The target is a heavy metal RND transporter from Hyphomicrobiales, possibly just one domain of it.

Target sequence: MPVVTLSARRLSFSLAATALLVTAGVARADIKDYELQLVKAEVNSGDTVVAVRIVNKKTGAPVPDAVVFSKRLDMAPDNMASMVAPLEPAPAAEAGVYGFKTNISHPGRWQLSVAAKLQGETGTLQGRFVVKAVP

Starting nanobody, numbered sequentially: QVQLQESGGGLVQAGGSLRLSCAASGRTSGISSMAWFRQTPGKEREFVAAIFSLDGGTLYADSVKGRLTISRGNAKNTVSLQMNVLKPDDTAVYYCAAFEIVSGRPVHYWGQGTQVTVSS

The predicted pose of the binder on its target:
């Protein structure tokens, strides 16, 4: 108990700026604590699944309850941005993984763009990734 | 239900290298990631690096990017932390952790920790 009190007093110098901001619920307002990652950088052409992972950078934990509200897969990296593939949600292969069934019409480089809202956070988590489609 | 065993800690001079290892045993099938944290006296545990079960994807704290590398070990349910260009600020007890989502909530399992000391 006294050691915790001494830590709190030292944290008061740091917490004087952050403790007034750390009223109930403040920690949930920092979208910068999260990251989107591409799960599979290489997929087969044709019917396949593309996926991203959402993780908490402070804890290393996957985020299983995000809502992906914007998604697009196109061939912009190969200068064919009008070549767009359909994306339908797929069941999660693992907690924190957000997969999409698709049909990739051409081998080459595709760009997967996603935007998500996280429960209890303000702001939007966004990412763009290159996915290589092989024959 | 999950037991974690760290090894590889010790004393090393600044600029040197050290390799930590962690093995998980018990009910490991629900583990979605394994990670390293570190702690200095009087401070909270700090995330260092994680590796994810599905695809081997990794995540690093900004303070260690480019110097520390997490990877899977040779044995099943083993991870390693390669630590290069070590600084005195890297001195800490390093904890292995395993992460599982249980009923929508995160659960961490912790090892006992291994001391890393970087002398100047």
């Amino acid at each position: 108990m006294p050691v915790v009190t001494l830590s709190a007093r030292r944290l008061s110098f740091s917490l004087a700026a952050t403790a007034l901001l750390v009223t109930a619920g403040v920690a949930r307002a920092d979208i910068k604590d999260y990251e989107l990652q591409l799960v599979k950088a290489e997929v087969n052409s044709g019917d396949t699944v593309v996926a991203v992972r959402i993780v908490n950078k402070k804890t290393g934990a996957p985020v299983p309850d995000a809502v992906v509200f914007s998604k697009r897969l196109d061939m912009a990296p190969d200068n064919m941005a009008s070549m767009v593939a359909p994306l339908e949600p797929a069941p999660a292969a693992e907690a924190g993984v957000y997969g999409f069934k698709t049909n990739i019409s051409h081998p080459g480089r595709w760009q997967l763009s996603v935007a998500a809202k996280l429960q209890g956070e303000t702001g939007t988590l966004q990412g763009r990734f290159v996915v290589k489609a092989v024959p | 239900q999950v037991q974690l065993q760290e090894s590889g800690g010790g004393l090393v001079q600044a600029g040197g290298s050290l390799r930590l290892s962690c093995a998980a045993s018990g009910r490991t099938s629900g583990i979605s990631s394994m990670a390293w944290f570190r702690q200095t006296p009087g401070k909270e545990r700090e995330f260092v690096a994680a590796i994810f079960s599905l695809d081997g994807g990794t995540l690093y704290a900004d303070s260690v990017k480019g110097r520390l590398t997490i990877s899977r070990g040779n044995a099943k349910n083993t991870v390693s932390l390669q630590m290069n260009v070590l600084k005195p600020d890297d001195t800490a007890v390093y904890y292995c952790a395993a992460f599982e989502i249980v009923s929508g909530r995160p659960v961490h399992y912790w090892g006992q920790g291994t001391q890393v000391t970087v002398s100047s």

All structures and effects here come from computational prediction, and real binding may differ.

## Mutant 1: F52W

Problem: The nanobody's Phe52, in CDR2, rests against target Arg53 and Val55. What does F52W do?

Solution: Predicted affinity is lower. Trp52 keeps both partners, but the pose shifts: binder Ser32 loses target Glu94, while binder Leu54 loses Ala93 and its backbone hydrogen bond to Glu94. The double ring probably needs too much room.

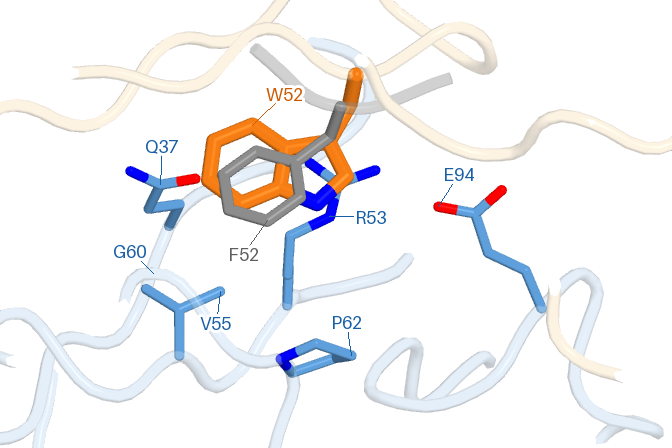
F52W near target Arg53 and Val55, with the old side chain gray, the new one orange and target residues blue. In every panel, a dashed line is a polar contact in that particular model; the text follows the consensus of the predictions, so the two can differ.

## Mutant 2: F52W and L54F

Problem: Also in CDR2, Leu54 contacts target Ala93, Glu94 and Val97. How does L54F fare alongside F52W?

Solution: The pair badly underperforms the starting design in silico, yielding no reliable pose. Two enlarged side chains may overcrowd the loop.

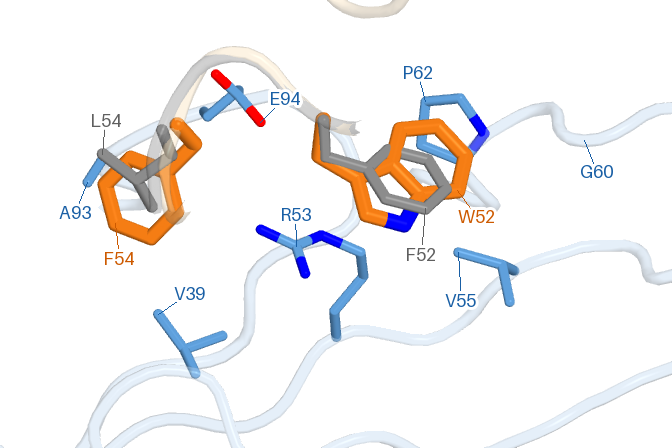
F52W and L54F overlaid on the starting pose, near target Arg53, Val55 and Glu94.

## Mutant 3: F52D and T58S

Problem: Thr58 in CDR2 makes a backbone hydrogen bond to target Gln37. What if T58S accompanies F52D, at the ring facing Arg53 and Val55?

Solution: This is expected to hurt greatly, and the model cannot place the binder confidently. Aspartate could complement Arg53 but likely covers Val55 poorly, though either substitution may be responsible.

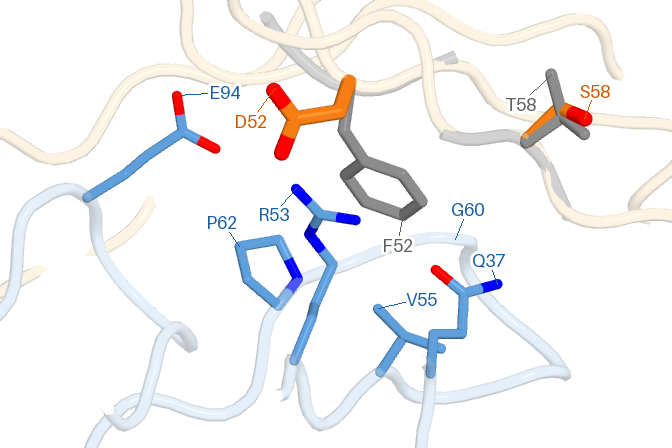
F52D and T58S overlaid on the starting pose, near target Gln37, Arg53 and Val55.

## Mutant 4: D55M and F99L

Problem: Asp55 in CDR2 touches target Val39 and forms a salt bridge with Arg53, while CDR3's Phe99 meets target Pro62. What happens with D55M and F99L?

Solution: Together they are predicted to be deleterious. Met55 keeps Val39, reaches Ala93, Glu94 and Val97, and makes a backbone hydrogen bond to Glu94. Leu99 moves to target Ala61, and other contacts reshuffle. These gains may not repay the lost salt bridge.

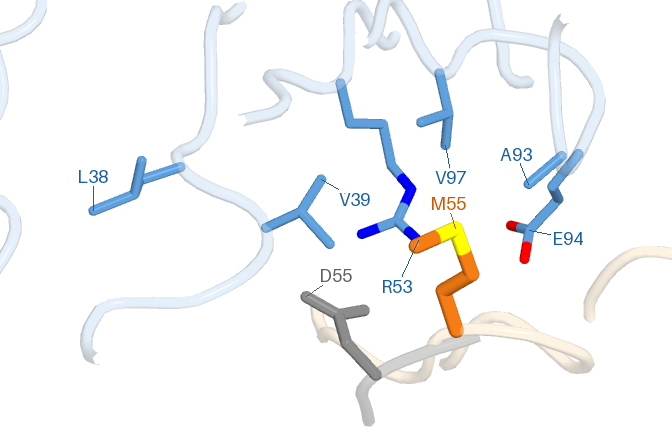
D55M with target Val39, Arg53, Ala93, Glu94 and Val97.

## Mutant 5: F52E and L54V

Problem: Binder Phe52 covers target Arg53 and Val55, and Leu54 covers Ala93, Glu94 and Val97. How do F52E and L54V perform?

Solution: Predicted affinity is far lower, with no dependable pose. Swapping a ring for a charge while shortening leucine plausibly removes too much nonpolar surface.

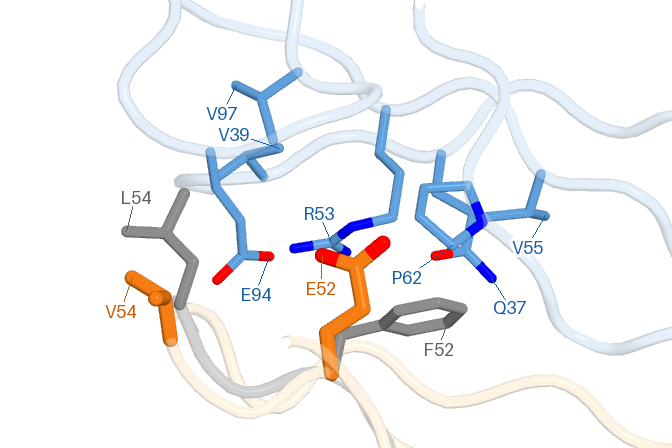
F52E and L54V overlaid on the starting pose, near target Arg53, Val55 and Val97.

## Mutant 6: G57L

Problem: Gly57 in CDR2 only grazes target Arg53. What is the effect of G57L?

Solution: It is predicted to be strongly deleterious, leaving the pose uncertain. The contacts do not explain why; the loop may need glycine's small size or backbone freedom.

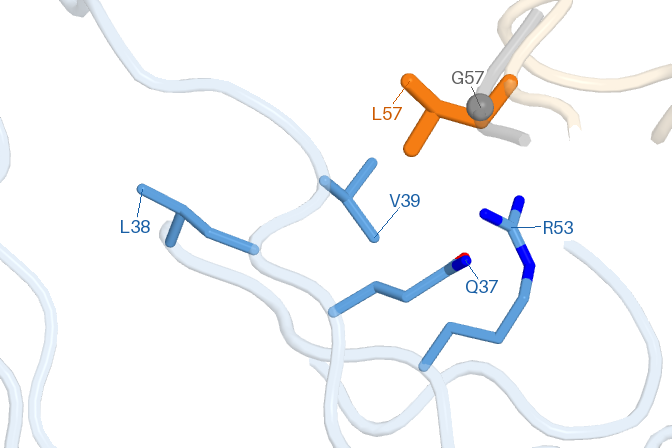
G57L near target Gln37, Val39 and Arg53.

## Mutant 7: L54K

Problem: Binder Leu54 lies against target Ala93, Val97 and the acidic Glu94. What does L54K bring?

Solution: The mutant underperforms by a wide margin in silico, and no convincing complex emerges. Despite the nearby acid, this site seems to prefer leucine's branched, nonpolar shape.

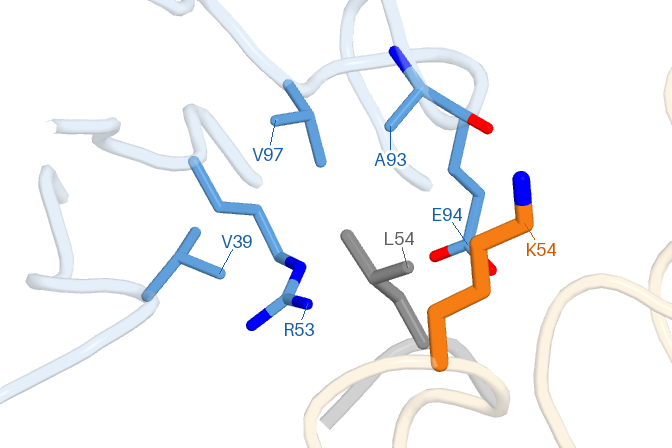
L54K overlaid on the starting pose, near target Ala93, Glu94 and Val97.

## Mutant 8: D55N

Problem: Binder Asp55 sits by target Val39 and pairs with Arg53. How does the similarly shaped, neutral D55N compare?

Solution: Predicted affinity drops sharply, and the pose becomes unreliable. Losing the charge is the likely cause. The Met55 mutant also lacks it but keeps a pose, perhaps through its extra packing.

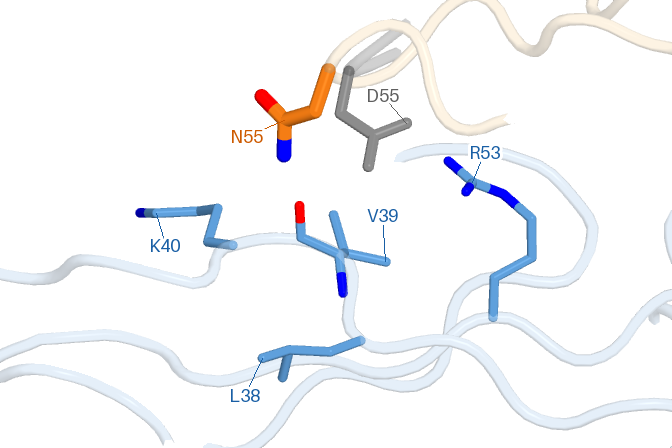
D55N overlaid on the starting pose, near target Val39 and Arg53.

## Mutant 9: S53Y and L54Q

Problem: CDR2's Ser53 brushes target Glu94, and Leu54 contacts Ala93, Glu94 and Val97. What follows from S53Y and L54Q?

Solution: The combination is expected to hurt severely, and gives no trustworthy pose. Tyrosine may crowd the loop, or polar glutamine may suit leucine's patch poorly.

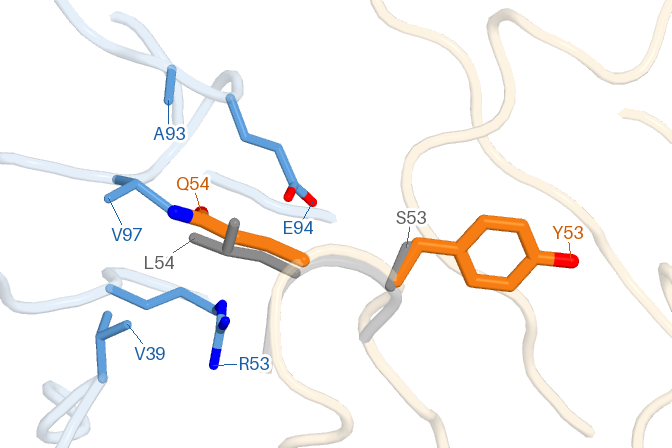
S53Y and L54Q near target Ala93, Glu94 and Val97.

## Mutant 10: F52E and S53R

Problem: Binder Phe52 faces target Arg53 and Val55, and binder Ser53 lies at the edge of Glu94. What do F52E and S53R achieve?

Solution: Predicted affinity is much lower, with no settled placement. The new charges look complementary to the target, but probably cannot replace the ring's packing.

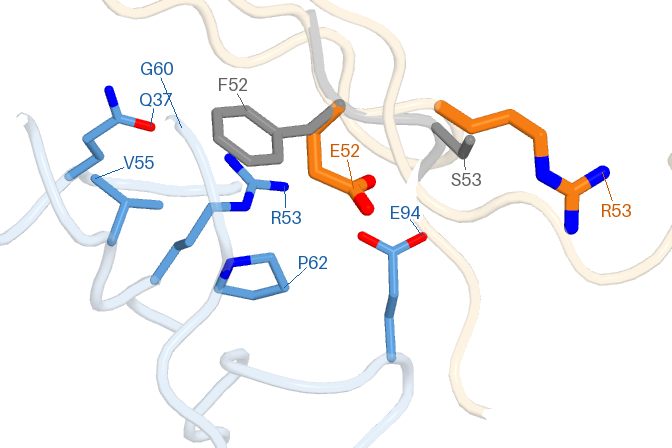
F52E and S53R overlaid on the starting pose, near target Arg53, Val55 and Glu94.

## Mutant 11: I101V

Problem: Ile101 in CDR3 touches target Ala95. What does I101V change?

Solution: It outperforms the starting design in silico and becomes the working design. Val101 keeps Ala95 and adds target Pro64, suggesting that the shorter side chain nestles better between these loops.

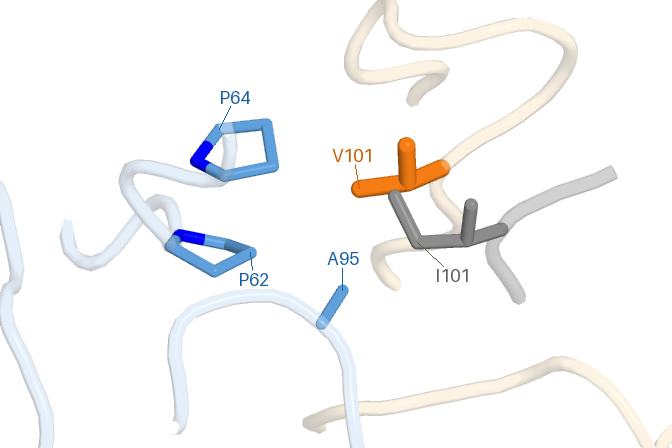
I101V with target Pro62, Pro64 and Ala95.

## Mutant 12: S32T and F52Y

Problem: Ser32 in CDR1 contacts target Glu94, and Phe52 contacts Arg53 and Val55. How do S32T and F52Y affect the working design?

Solution: The pair is predicted to be beneficial, and both carry forward. Thr32 still meets Glu94. Tyr52 retains the ring's contacts and adds a hydrogen bond to the backbone of target Gly60. That bond is a plausible reason, although neither substitution is tested alone.

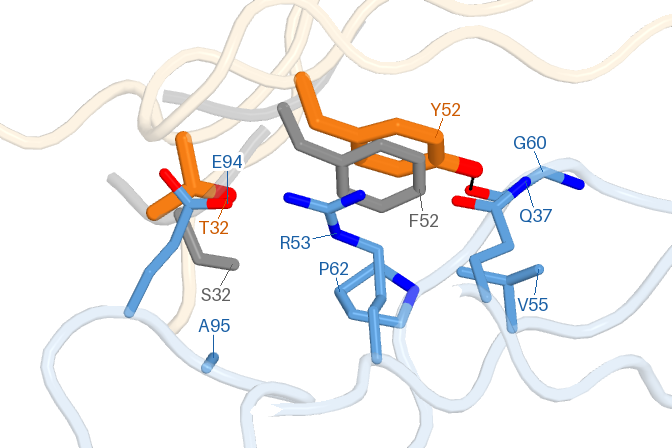
S32T and F52Y with target Arg53, Val55, Gly60 and Glu94.

## Mutant 13: T32S and F99I

Problem: In the working design, Thr32 touches target Glu94 and Phe99 now touches Ala61. What about T32S, restoring serine, with F99I?

Solution: Predicted affinity is higher, making this the working design. Ser32 keeps Glu94, Ile99 contacts both Gly60 and Ala61, and binder His108 gains a hydrogen bond to the backbone of target Thr59. Compact isoleucine may let CDR3 settle closer, though the two substitutions share the result.

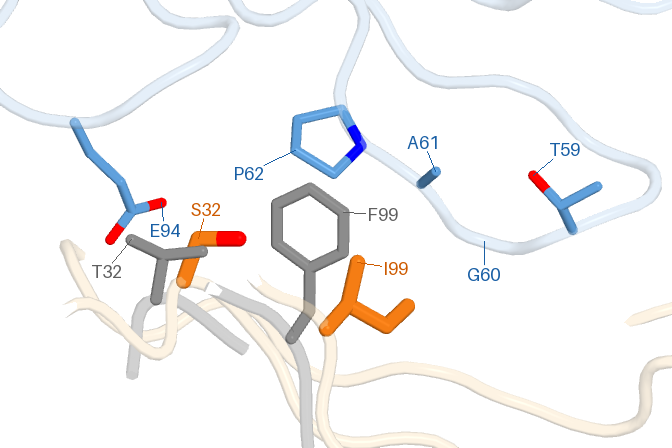
T32S and F99I with target Thr59, Gly60, Ala61 and Glu94.

## Mutant 14: Y52L and P106I

Problem: Binder Tyr52 contacts target Arg53, Val55 and Gly60, hydrogen bonding to the last, while CDR3's Pro106 touches Ala61. What do Y52L and P106I do?

Solution: They heavily underperform the working design in silico. Ile106 keeps Ala61, but Leu52 retains only Arg53 and Val55. Among other rearrangements, binder Ser33 takes up a bond to Gly60's backbone, while Leu54 loses Ala93 and Asp55 loses Val39. Removing either ring could have unsettled the fit.

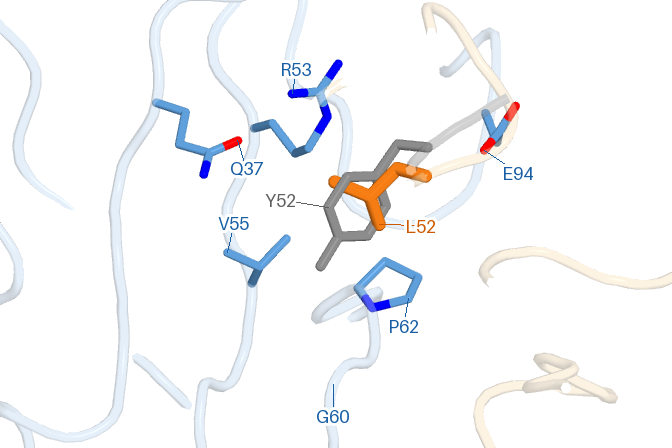
Y52L with target Arg53, Val55 and Gly60.

## Mutant 15: P106L

Problem: Binder Pro106 sits against target Ala61. How does P106L fare alone?

Solution: It is expected to hurt. Leu106 adds target Pro62, but binder Ile99 loses Gly60 and His108 loses its bond to Thr59. Proline's rigidity may hold CDR3 in place.

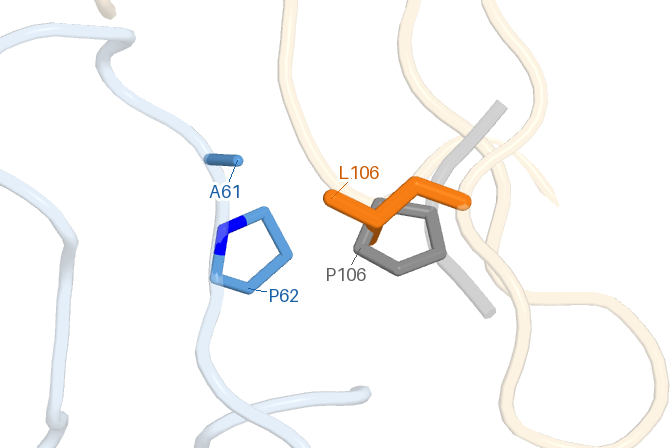
P106L near target Ala61 and Pro62, with the old binder overlaid on the new pose.

## What the predictions favor

The best design is mutant 13, carrying F52Y, F99I and I101V. It far outperforms the start in silico, with a confidently modelled interface.

Final sequence: QVQLQESGGGLVQAGGSLRLSCAASGRTSGISSMAWFRQTPGKEREFVAAIYSLDGGTLYADSVKGRLTISRGNAKNTVSLQMNVLKPDDTAVYYCAAIEVVSGRPVHYWGQGTQVTVSS

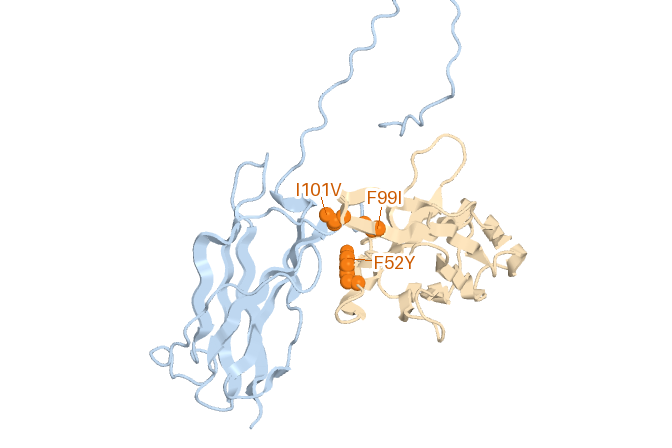
The final complex, with the target pale blue, the binder pale orange and side chains that differ from the start as orange spheres.

In CDR2, the predictions favor a single aromatic ring at 52 over target Arg53 and Val55, ideally tyrosine reaching Gly60. They also favor leucine at 54 against Ala93, Glu94 and Val97, aspartate at 55 paired with Arg53, and glycine at 57.

In CDR3, compact nonpolar residues appear to suit the target's loops: Ile99 on Gly60 and Ala61, Val101 on Pro64 and Ala95, and Pro106 on Ala61, with His108 bonding to Thr59. Framework Phe37 and Phe47 also contact target Thr59 but remain untested.

The changes to avoid, going by these predictions, are extra bulk in CDR2 beyond tyrosine's hydroxyl, charges in place of its nonpolar contacts, neutralizing Asp55 and replacing Pro106.